Engineer: How does a small helical binder grip a surface where oily side chains sit among charged ones, spread over helices and loops? The target is CymR, an HTH-type transcriptional regulator from an unclassified Verrucomicrobiota bacterium, possibly just one domain of it.

The target sequence is MKISTKGHYGLLSLIDVALNQADGPVTLNDIALRQSLSVKYLWQVLNPLKASGFLKTTRGAKGGYVLARQPENITMLDVLTTLEGPISILKCVTQEESCPRVRSCVGRTVWANVNQTIEKVLADTTLAKLLYQQTPTGSGKTTGACQ

The starting binder, an 81-residue minibinder, is DPLREAERLFRRAAEESRREALRRGLPTREASRDAMLDFYRRMGQVAPSLSPENRRRAYRIGARILREGREEYRRRRRAAQ

This is the structural model for those sequences.
């Protein structure tokens, strides 16, 4: 299973906003610079997050993004579902009508249970929990680095 | 009462963070980010003892404290130059 780039940078963008919004709304250009992303790509990530109520914008010369929800109310499941669609490790798990042998598929039950477990872990993982674990400036590993 | 204890913790932590940032000569953006990180850490410490409503109030209190601290930091940086 592979986490898509869109979901990954969506998470990093939310963390970036959460950490930097104390200095005022966080601009698209500042996020793009810190994350080493093109503005065009970042726009494709931030627009769905704003539309789904994770981010909101302020107008004017000092405008930008801020969190629209408390970090405890932003789950990884909601973020990934917004950016990637429903979590699905196998098509027949989320689209039962797509399988010609659905009534006889014992294996589907196993994968459905795995898929549900993944969703539960993601639903229990909030932005707040991730932020509680962040290190201060000086460690150099707060955002942007993939290991 | 738990909320008032949380507010006192947040204010003390913000003051300590600001003093450290001034000692290090951090740009305002970095000082604000460190203060925000520290607030989230303190929020993690107090959140288990707060009701959901009081957690929301604590976030609002923290946001106010951080904003006030940022304004004070800017003033202190300018006075030092």
């Amino acid at each position: 299973m592979k986490i898509s780039t869109k979901g990954h940078y969506g998470l990093l963008s939310l963390i970036d906003v959460a950490l930097n919004q104390a200095d005022g709304p966080v601009t698209l250009n500042d996020i793009a610079l810190r994350q080493s992303l093109s503005v065009k790509y970042l726009w494709q990530v931030l627009n769905p997050l704003k539309a789904s109520g994770f981010l909101k914008t302020t107008r004017g010369a000092k405008g930008g993004y801020v969190l629209a929800r408390q970090p405890e109310n932003i789950t990884m499941l909601d973020v990934l579902t917004t950016l990637e669609g429903p979590i699905s490790i196998l098509k027949c798990v989320t689209q039962e009508e797509s399988c010609p042998r659905v009534r006889s598929c014992v294996g589907r039950t196993v994968w459905a249970n795995v898929n549900q477990t993944i969703e539960k872990v993601l639903a229990d993982t909030t932005l707040a929990k991730l932020l509680y674990q962040q290190t201060p400036t000086g460690s150099g590993k707060t955002t942007g680095a993939c290991q | 009462d738990p909320l008032r204890e949380a507010e006192r913790l947040f204010r003390r932590a913000a003051e300590e963070s600001r003093r450290e940032a001034l000692r290090r000569g951090l740009p305002t953006r970095e000082a604000s980010r460190d203060a925000m990180l520290d607030f989230y850490r303190r929020m993690g410490q107090v959140a288990p003892s707060l009701s959901p409503e009081n957690r929301r109030r604590a976030y609002r209190i923290g946001a106010r404290i951080l904003r006030e601290g940022r304004e004070e930091y800017r003033r202190r940086r300018r006075a030092a130059q």

Analyst: It has to bury oily surface without stranding polar groups. All structures and binding effects here are computed estimates, untested by experiment.

Engineer: Does R74N, in the binder's third helix, reduce affinity?

Analyst: No, predicted affinity seems steady. The starting binder has no reliably modelled placement, and Asn74 finds no lasting contact with the target. The start remains the best design so far.

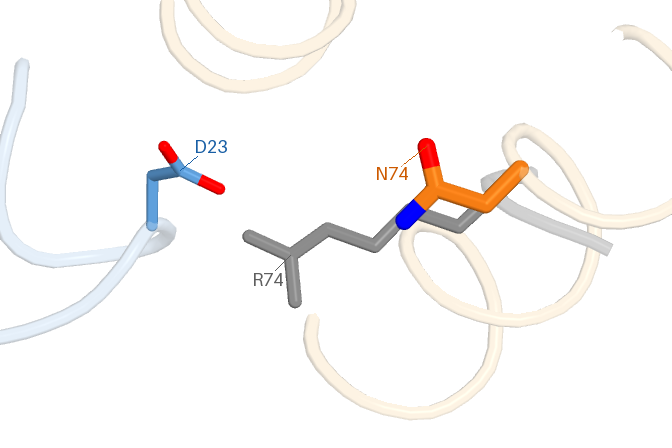
R74N near target Asp23, with the old side chain gray, the new one orange and target residues blue. In every panel, a dashed line is a polar contact in that particular model; the text counts only contacts that most of the models share.

Engineer: Would you keep or drop R33N/L37I, in the second helix?

Analyst: Drop it; predicted binding suffers. The binder loses a positive charge and reshapes an oily side chain, but neither version docks convincingly, so contacts offer no explanation.

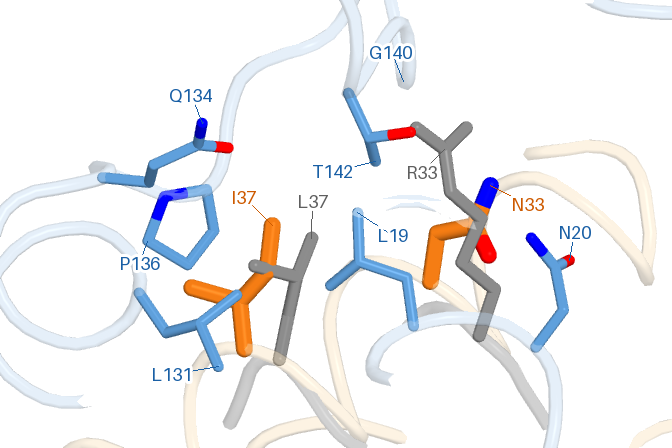
R33N/L37I with target residues including Leu19, Gln134 and Pro136.

Engineer: Does R33L/M36G/Y40F/G44Y weaken the interaction?

Analyst: Yes, the modelled interaction weakens. Glycine at binder position 36 could loosen the second helix, but with four replacements and an uncertain placement, that is conjecture.

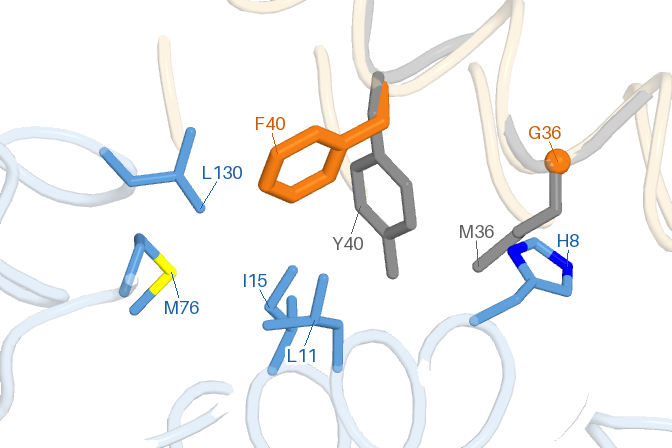
Y40F and M36G near target His8, Leu11 and Ile15, with the old binder laid onto the new pose.

Engineer: Does E30S/L37F/R55K/R70Y, across the second and third helices, reduce affinity?

Analyst: Yes, predicted affinity seems to decrease. Two added aromatic rings bring no settled binding position, and no single replacement can be blamed.

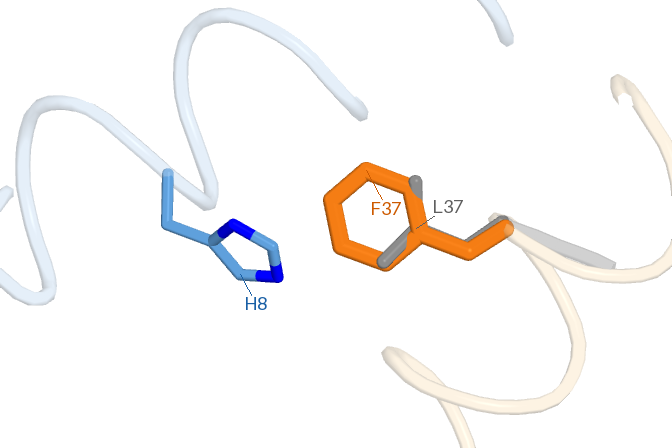
L37F near target His8, with the old binder laid onto the new pose.

Engineer: Would you keep S32Y/D34N/Y40W/G44I?

Analyst: Drop it; computed binding suffers. The second helix becomes bulkier and more hydrophobic, yet how it meets the target stays unresolved.

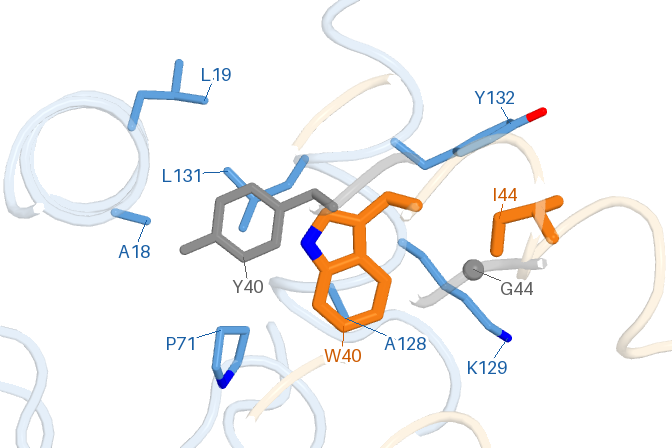
Y40W and G44I with target residues including Ala18, Leu19 and Tyr132.

Engineer: Does R33V alone weaken the interaction?

Analyst: Yes, it is predicted to. All three variants replacing binder Arg33 fare worse, which suggests that arginine is useful there, though no dependable contacts show why. We still carry the starting sequence.

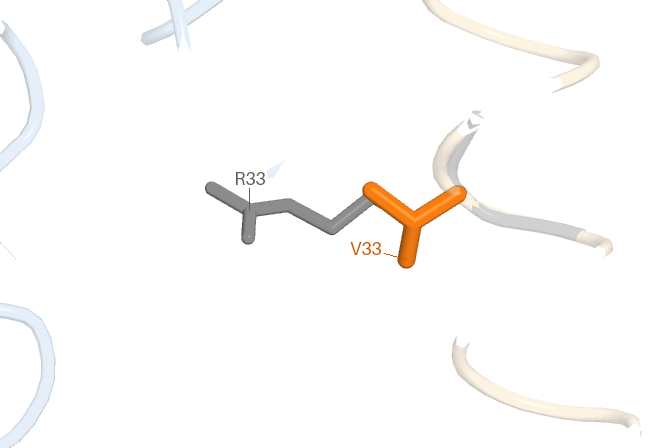
R33V, with the old binder laid onto the new pose and no target residue close enough to draw.

Engineer: Does L37I/L66V reduce affinity?

Analyst: No, predicted affinity seems to increase, and the binder now takes a defined position. Its Ile37, in the second helix, nestles against target Leu19, Gln134, Thr135 and Pro136, while its Val66, in the third, meets target Ala22. The branched side chains may fit these surfaces better. L37I also appears in the unfavorable R33N pair, so neither replacement earns sole credit. Both carry forward in the best design so far.

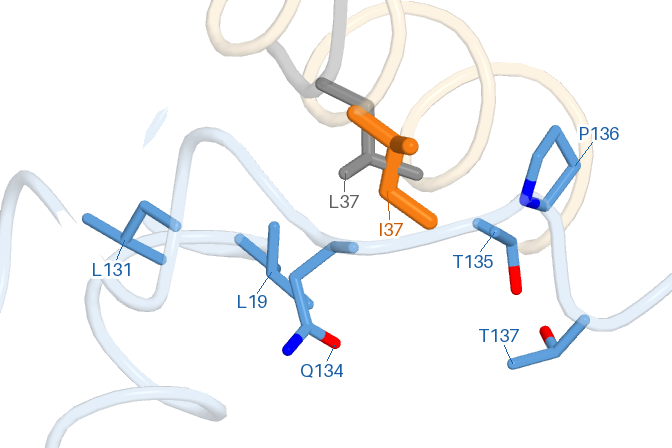
L37I with target residues including Leu19, Gln134, Thr135 and Pro136.

Engineer: Would you keep E30L/M36L/Y40W/G44W?

Analyst: Drop it; predicted binding suffers badly, and the defined placement is lost. Beforehand, binder Met36 lies against target Leu19 and Ala22. Binder Tyr40 hydrogen-bonds to the backbone of target Ala18 and rests on that residue, Leu19 and Leu131. Tryptophan lacks tyrosine's hydroxyl, and two large rings may crowd this face, but the effects cannot be separated.

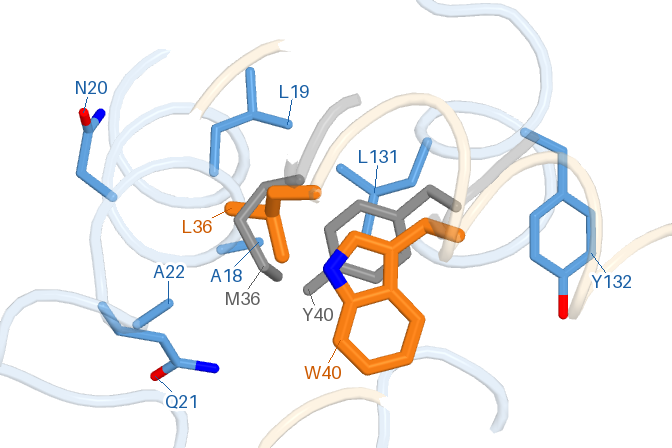
Y40W and M36L near target Ala18, Leu19 and Ala22, with the variant laid onto the earlier design's pose.

Engineer: Does R24Q/S32N/I37N/R55H weaken the interaction?

Analyst: Yes, severely in the prediction, leaving no reliable docking. Polar asparagine seems a poor substitute for binder Ile37 against target Leu19 and Pro136. Binder Ser32, which hydrogen-bonds to target Asp23, changes too, as do two lightly touching arginines, so the cause may be shared.

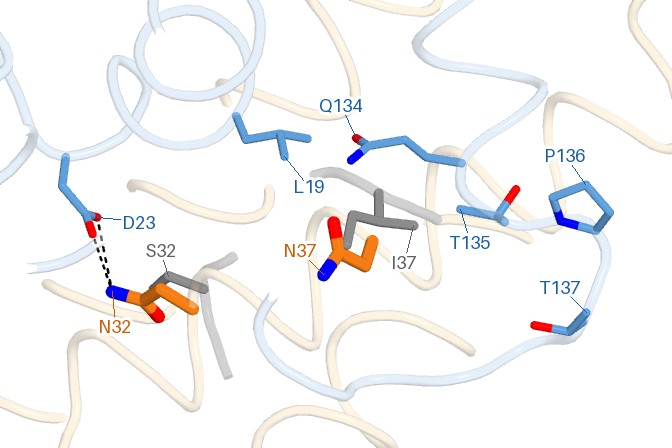
I37N and S32N with target residues including Leu19, Asp23 and Pro136.

Engineer: Does D34A/Y40D/M43R/R55K reduce affinity?

Analyst: Yes, predicted affinity seems to fall steeply, and the placement becomes uncertain. Charges replace binder Tyr40, beside the target's leucines, and binder Met43, against target Tyr132. Burying a charge means stripping away its water, a plausible cost here, though two other replacements accompany these.

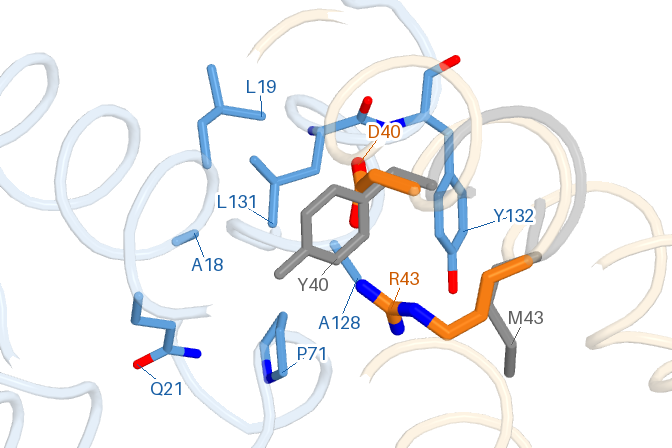
Y40D and M43R near target Leu19, Leu131 and Tyr132, with the variant laid onto the earlier design's pose.

Engineer: Would you keep R24S/V66W?

Analyst: Drop it; modelled binding suffers. In the first helix, binder Ser24 loses arginine's faint contact with target Gly138. Binder Trp66 fails to keep valine's contact with target Ala22, which now meets binder Arg70 instead of Arg67. The larger ring may shift the third helix.

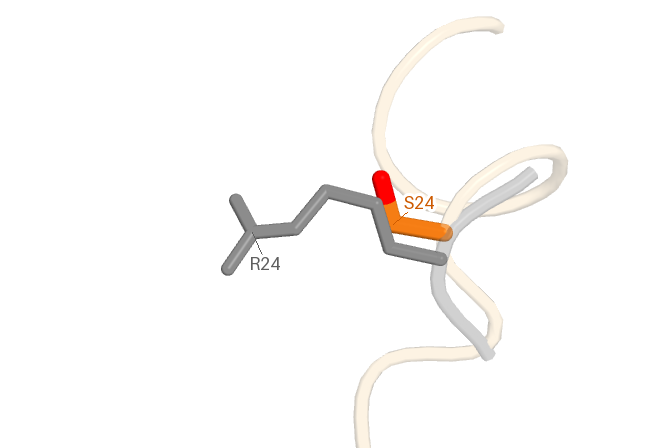
R24S, with the old binder laid onto the new pose and no target residue close enough to draw.

Engineer: Does D34I/Y40W/M43F/R55K weaken the interaction?

Analyst: Yes, the computed interaction weakens greatly, with no trustworthy placement left. The binder residues touching target Pro136, Ala18 and Tyr132 change together, along with Arg55. Every variant replacing binder Tyr40 fares worse, hinting that its ring and hydroxyl matter, although it never changes alone.

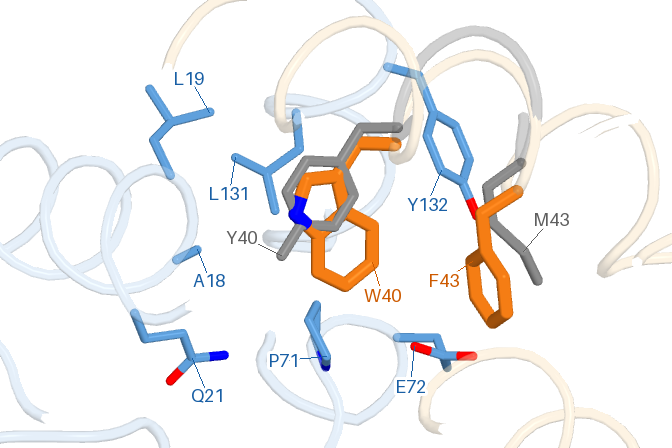
Y40W and M43F with target residues including Ala18, Leu131 and Tyr132.

Engineer: Does Y59W, in the third helix, reduce affinity?

Analyst: No, predicted affinity seems to rise sharply. Binder Tyr59 lies on target Gln70, Pro71 and Glu72 and hydrogen-bonds to target Tyr132. Trp59 keeps that packing, extends it to Ala128 and Tyr132, and hydrogen-bonds to Glu72 instead. The broader ring probably fills this spot better while still offering a donor.

Elsewhere, binder Arg29 gains contact with target Asp23, and the backbone of binder Arg56 bonds to target Gln70. Binder Ser32 loses its bond to Asp23, and binder Asp34 and Val66 lose their packing. Y59W joins the best design so far.

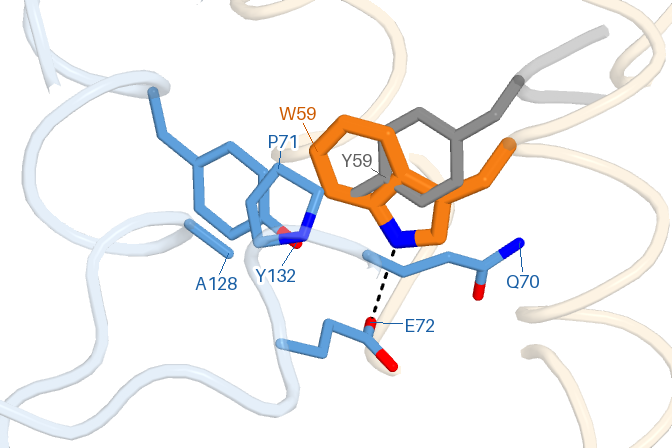
Y59W with target Gln70, Pro71, Glu72, Ala128 and Tyr132.

Engineer: Would you keep S32A/D34N/D38A/S49A, all in the second helix?

Analyst: Keep it; predicted binding improves. Binder Asp34 only grazes target Pro136 and Thr137, whereas Asn34 sits against Thr137 and hydrogen-bonds to its side chain and backbone. An amide can both donate and accept, which may suit this loop. Binder Ala32 brushes target Ala22 and Asp23, while Ala38 and Ala49 make no persistent contact, though alanines may steady the helix. D34N is never isolated and also appears in an earlier, poorer variant, so all four share the credit and carry forward.

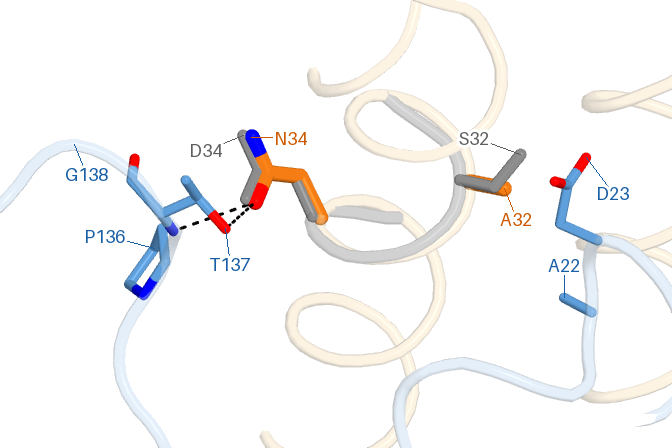
D34N and S32A with target residues including Asp23, Pro136 and Thr137.

Engineer: Does N54D weaken the interaction?

Analyst: No, the modelled interaction is essentially unaffected. Neither side chain at this third-helix position engages the target, so the added charge probably matters little. The binder keeps Asn54.

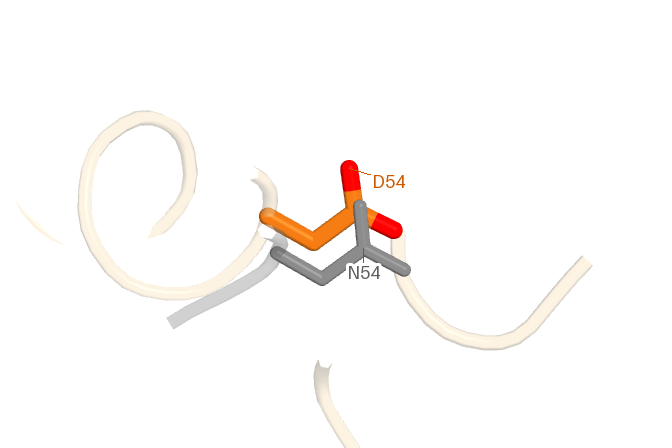
N54D, with no target residue close enough to draw.

Engineer: Does R76Q reduce affinity?

Analyst: No, predicted affinity seems steady. Late in the binder's third helix, neither arginine nor glutamine holds on to the target. Arg76 stays.

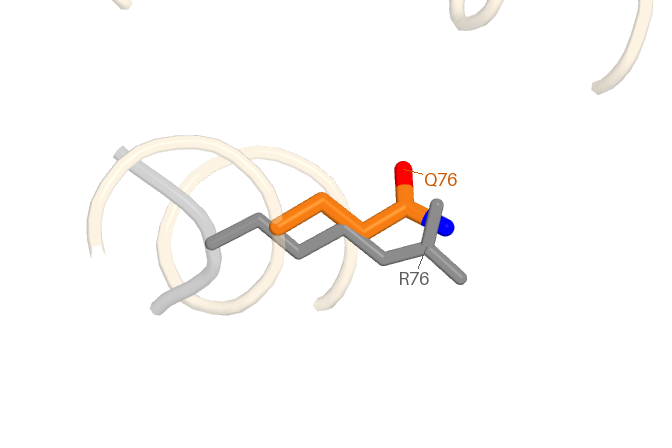
R76Q, with no target residue close enough to draw.

Engineer: Would you keep or drop P2S/R42S?

Analyst: Either way; computed binding hardly shifts. These binder positions, in the first and second helices, lack stable target contacts before and after. Neither replacement is adopted.

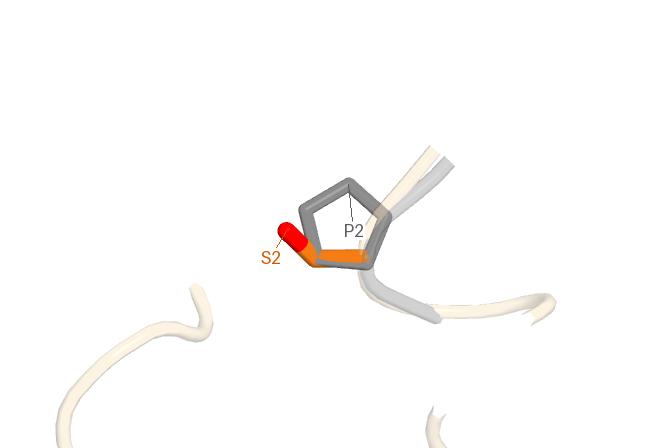
P2S, with no target residue close enough to draw.

Engineer: Which design is best overall?

Analyst: The one carrying S32A/D34N/L37I/D38A/S49A/Y59W/L66V. It has a confidently modelled interface and is predicted to bind far better than the start.

Its sequence is DPLREAERLFRRAAEESRREALRRGLPTREAARNAMIAFYRRMGQVAPALSPENRRRAWRIGARIVREGREEYRRRRRAAQ

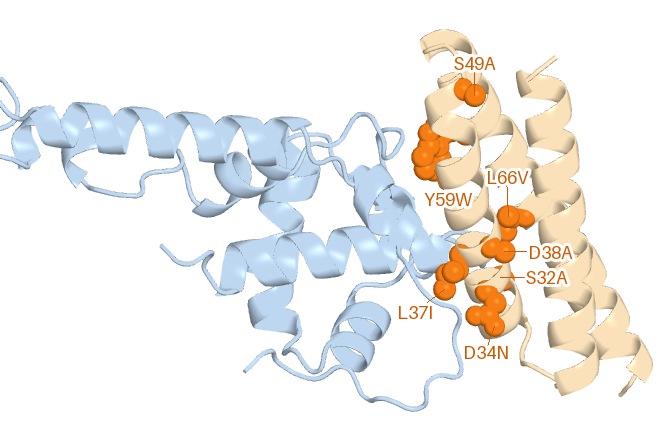
The whole final complex, with the target pale blue, the binder pale orange and side chains that differ from the start as orange spheres.

Engineer: What does this target want from a binder?

Analyst: The predictions favor a hydrophobic center with specific polar partners around it. The clearest single preference is tryptophan at binder position 59, covering target Gln70 to Glu72, Ala128 and Tyr132. On the second helix, they favor branched, oily Ile37 against target Leu19 and Pro136, Tyr40 reaching the target's Ala18 backbone, and flexible Met36 and Met43 against target Ala22 and Tyr132. Those preferences rest on grouped replacements and are less certain.

On the polar side, binder Asn34 hydrogen-bonds to target Thr137, and binder Arg41 to the backbone of target Gln134. Binder Arg55 and Arg70 form salt bridges with target Glu72 and Asp23, and binder Arg33, lying on target Leu19, seems worth retaining. Binder Arg29 touches Asp23 but also nears target Arg34, a possible repulsion.

The predictions discourage combinations that put polar or charged residues at binder positions 37, 40 and 43, or tryptophan at 40, 44 or 66. A large ring appears to pay where it finds both a matching surface and a hydrogen-bond partner.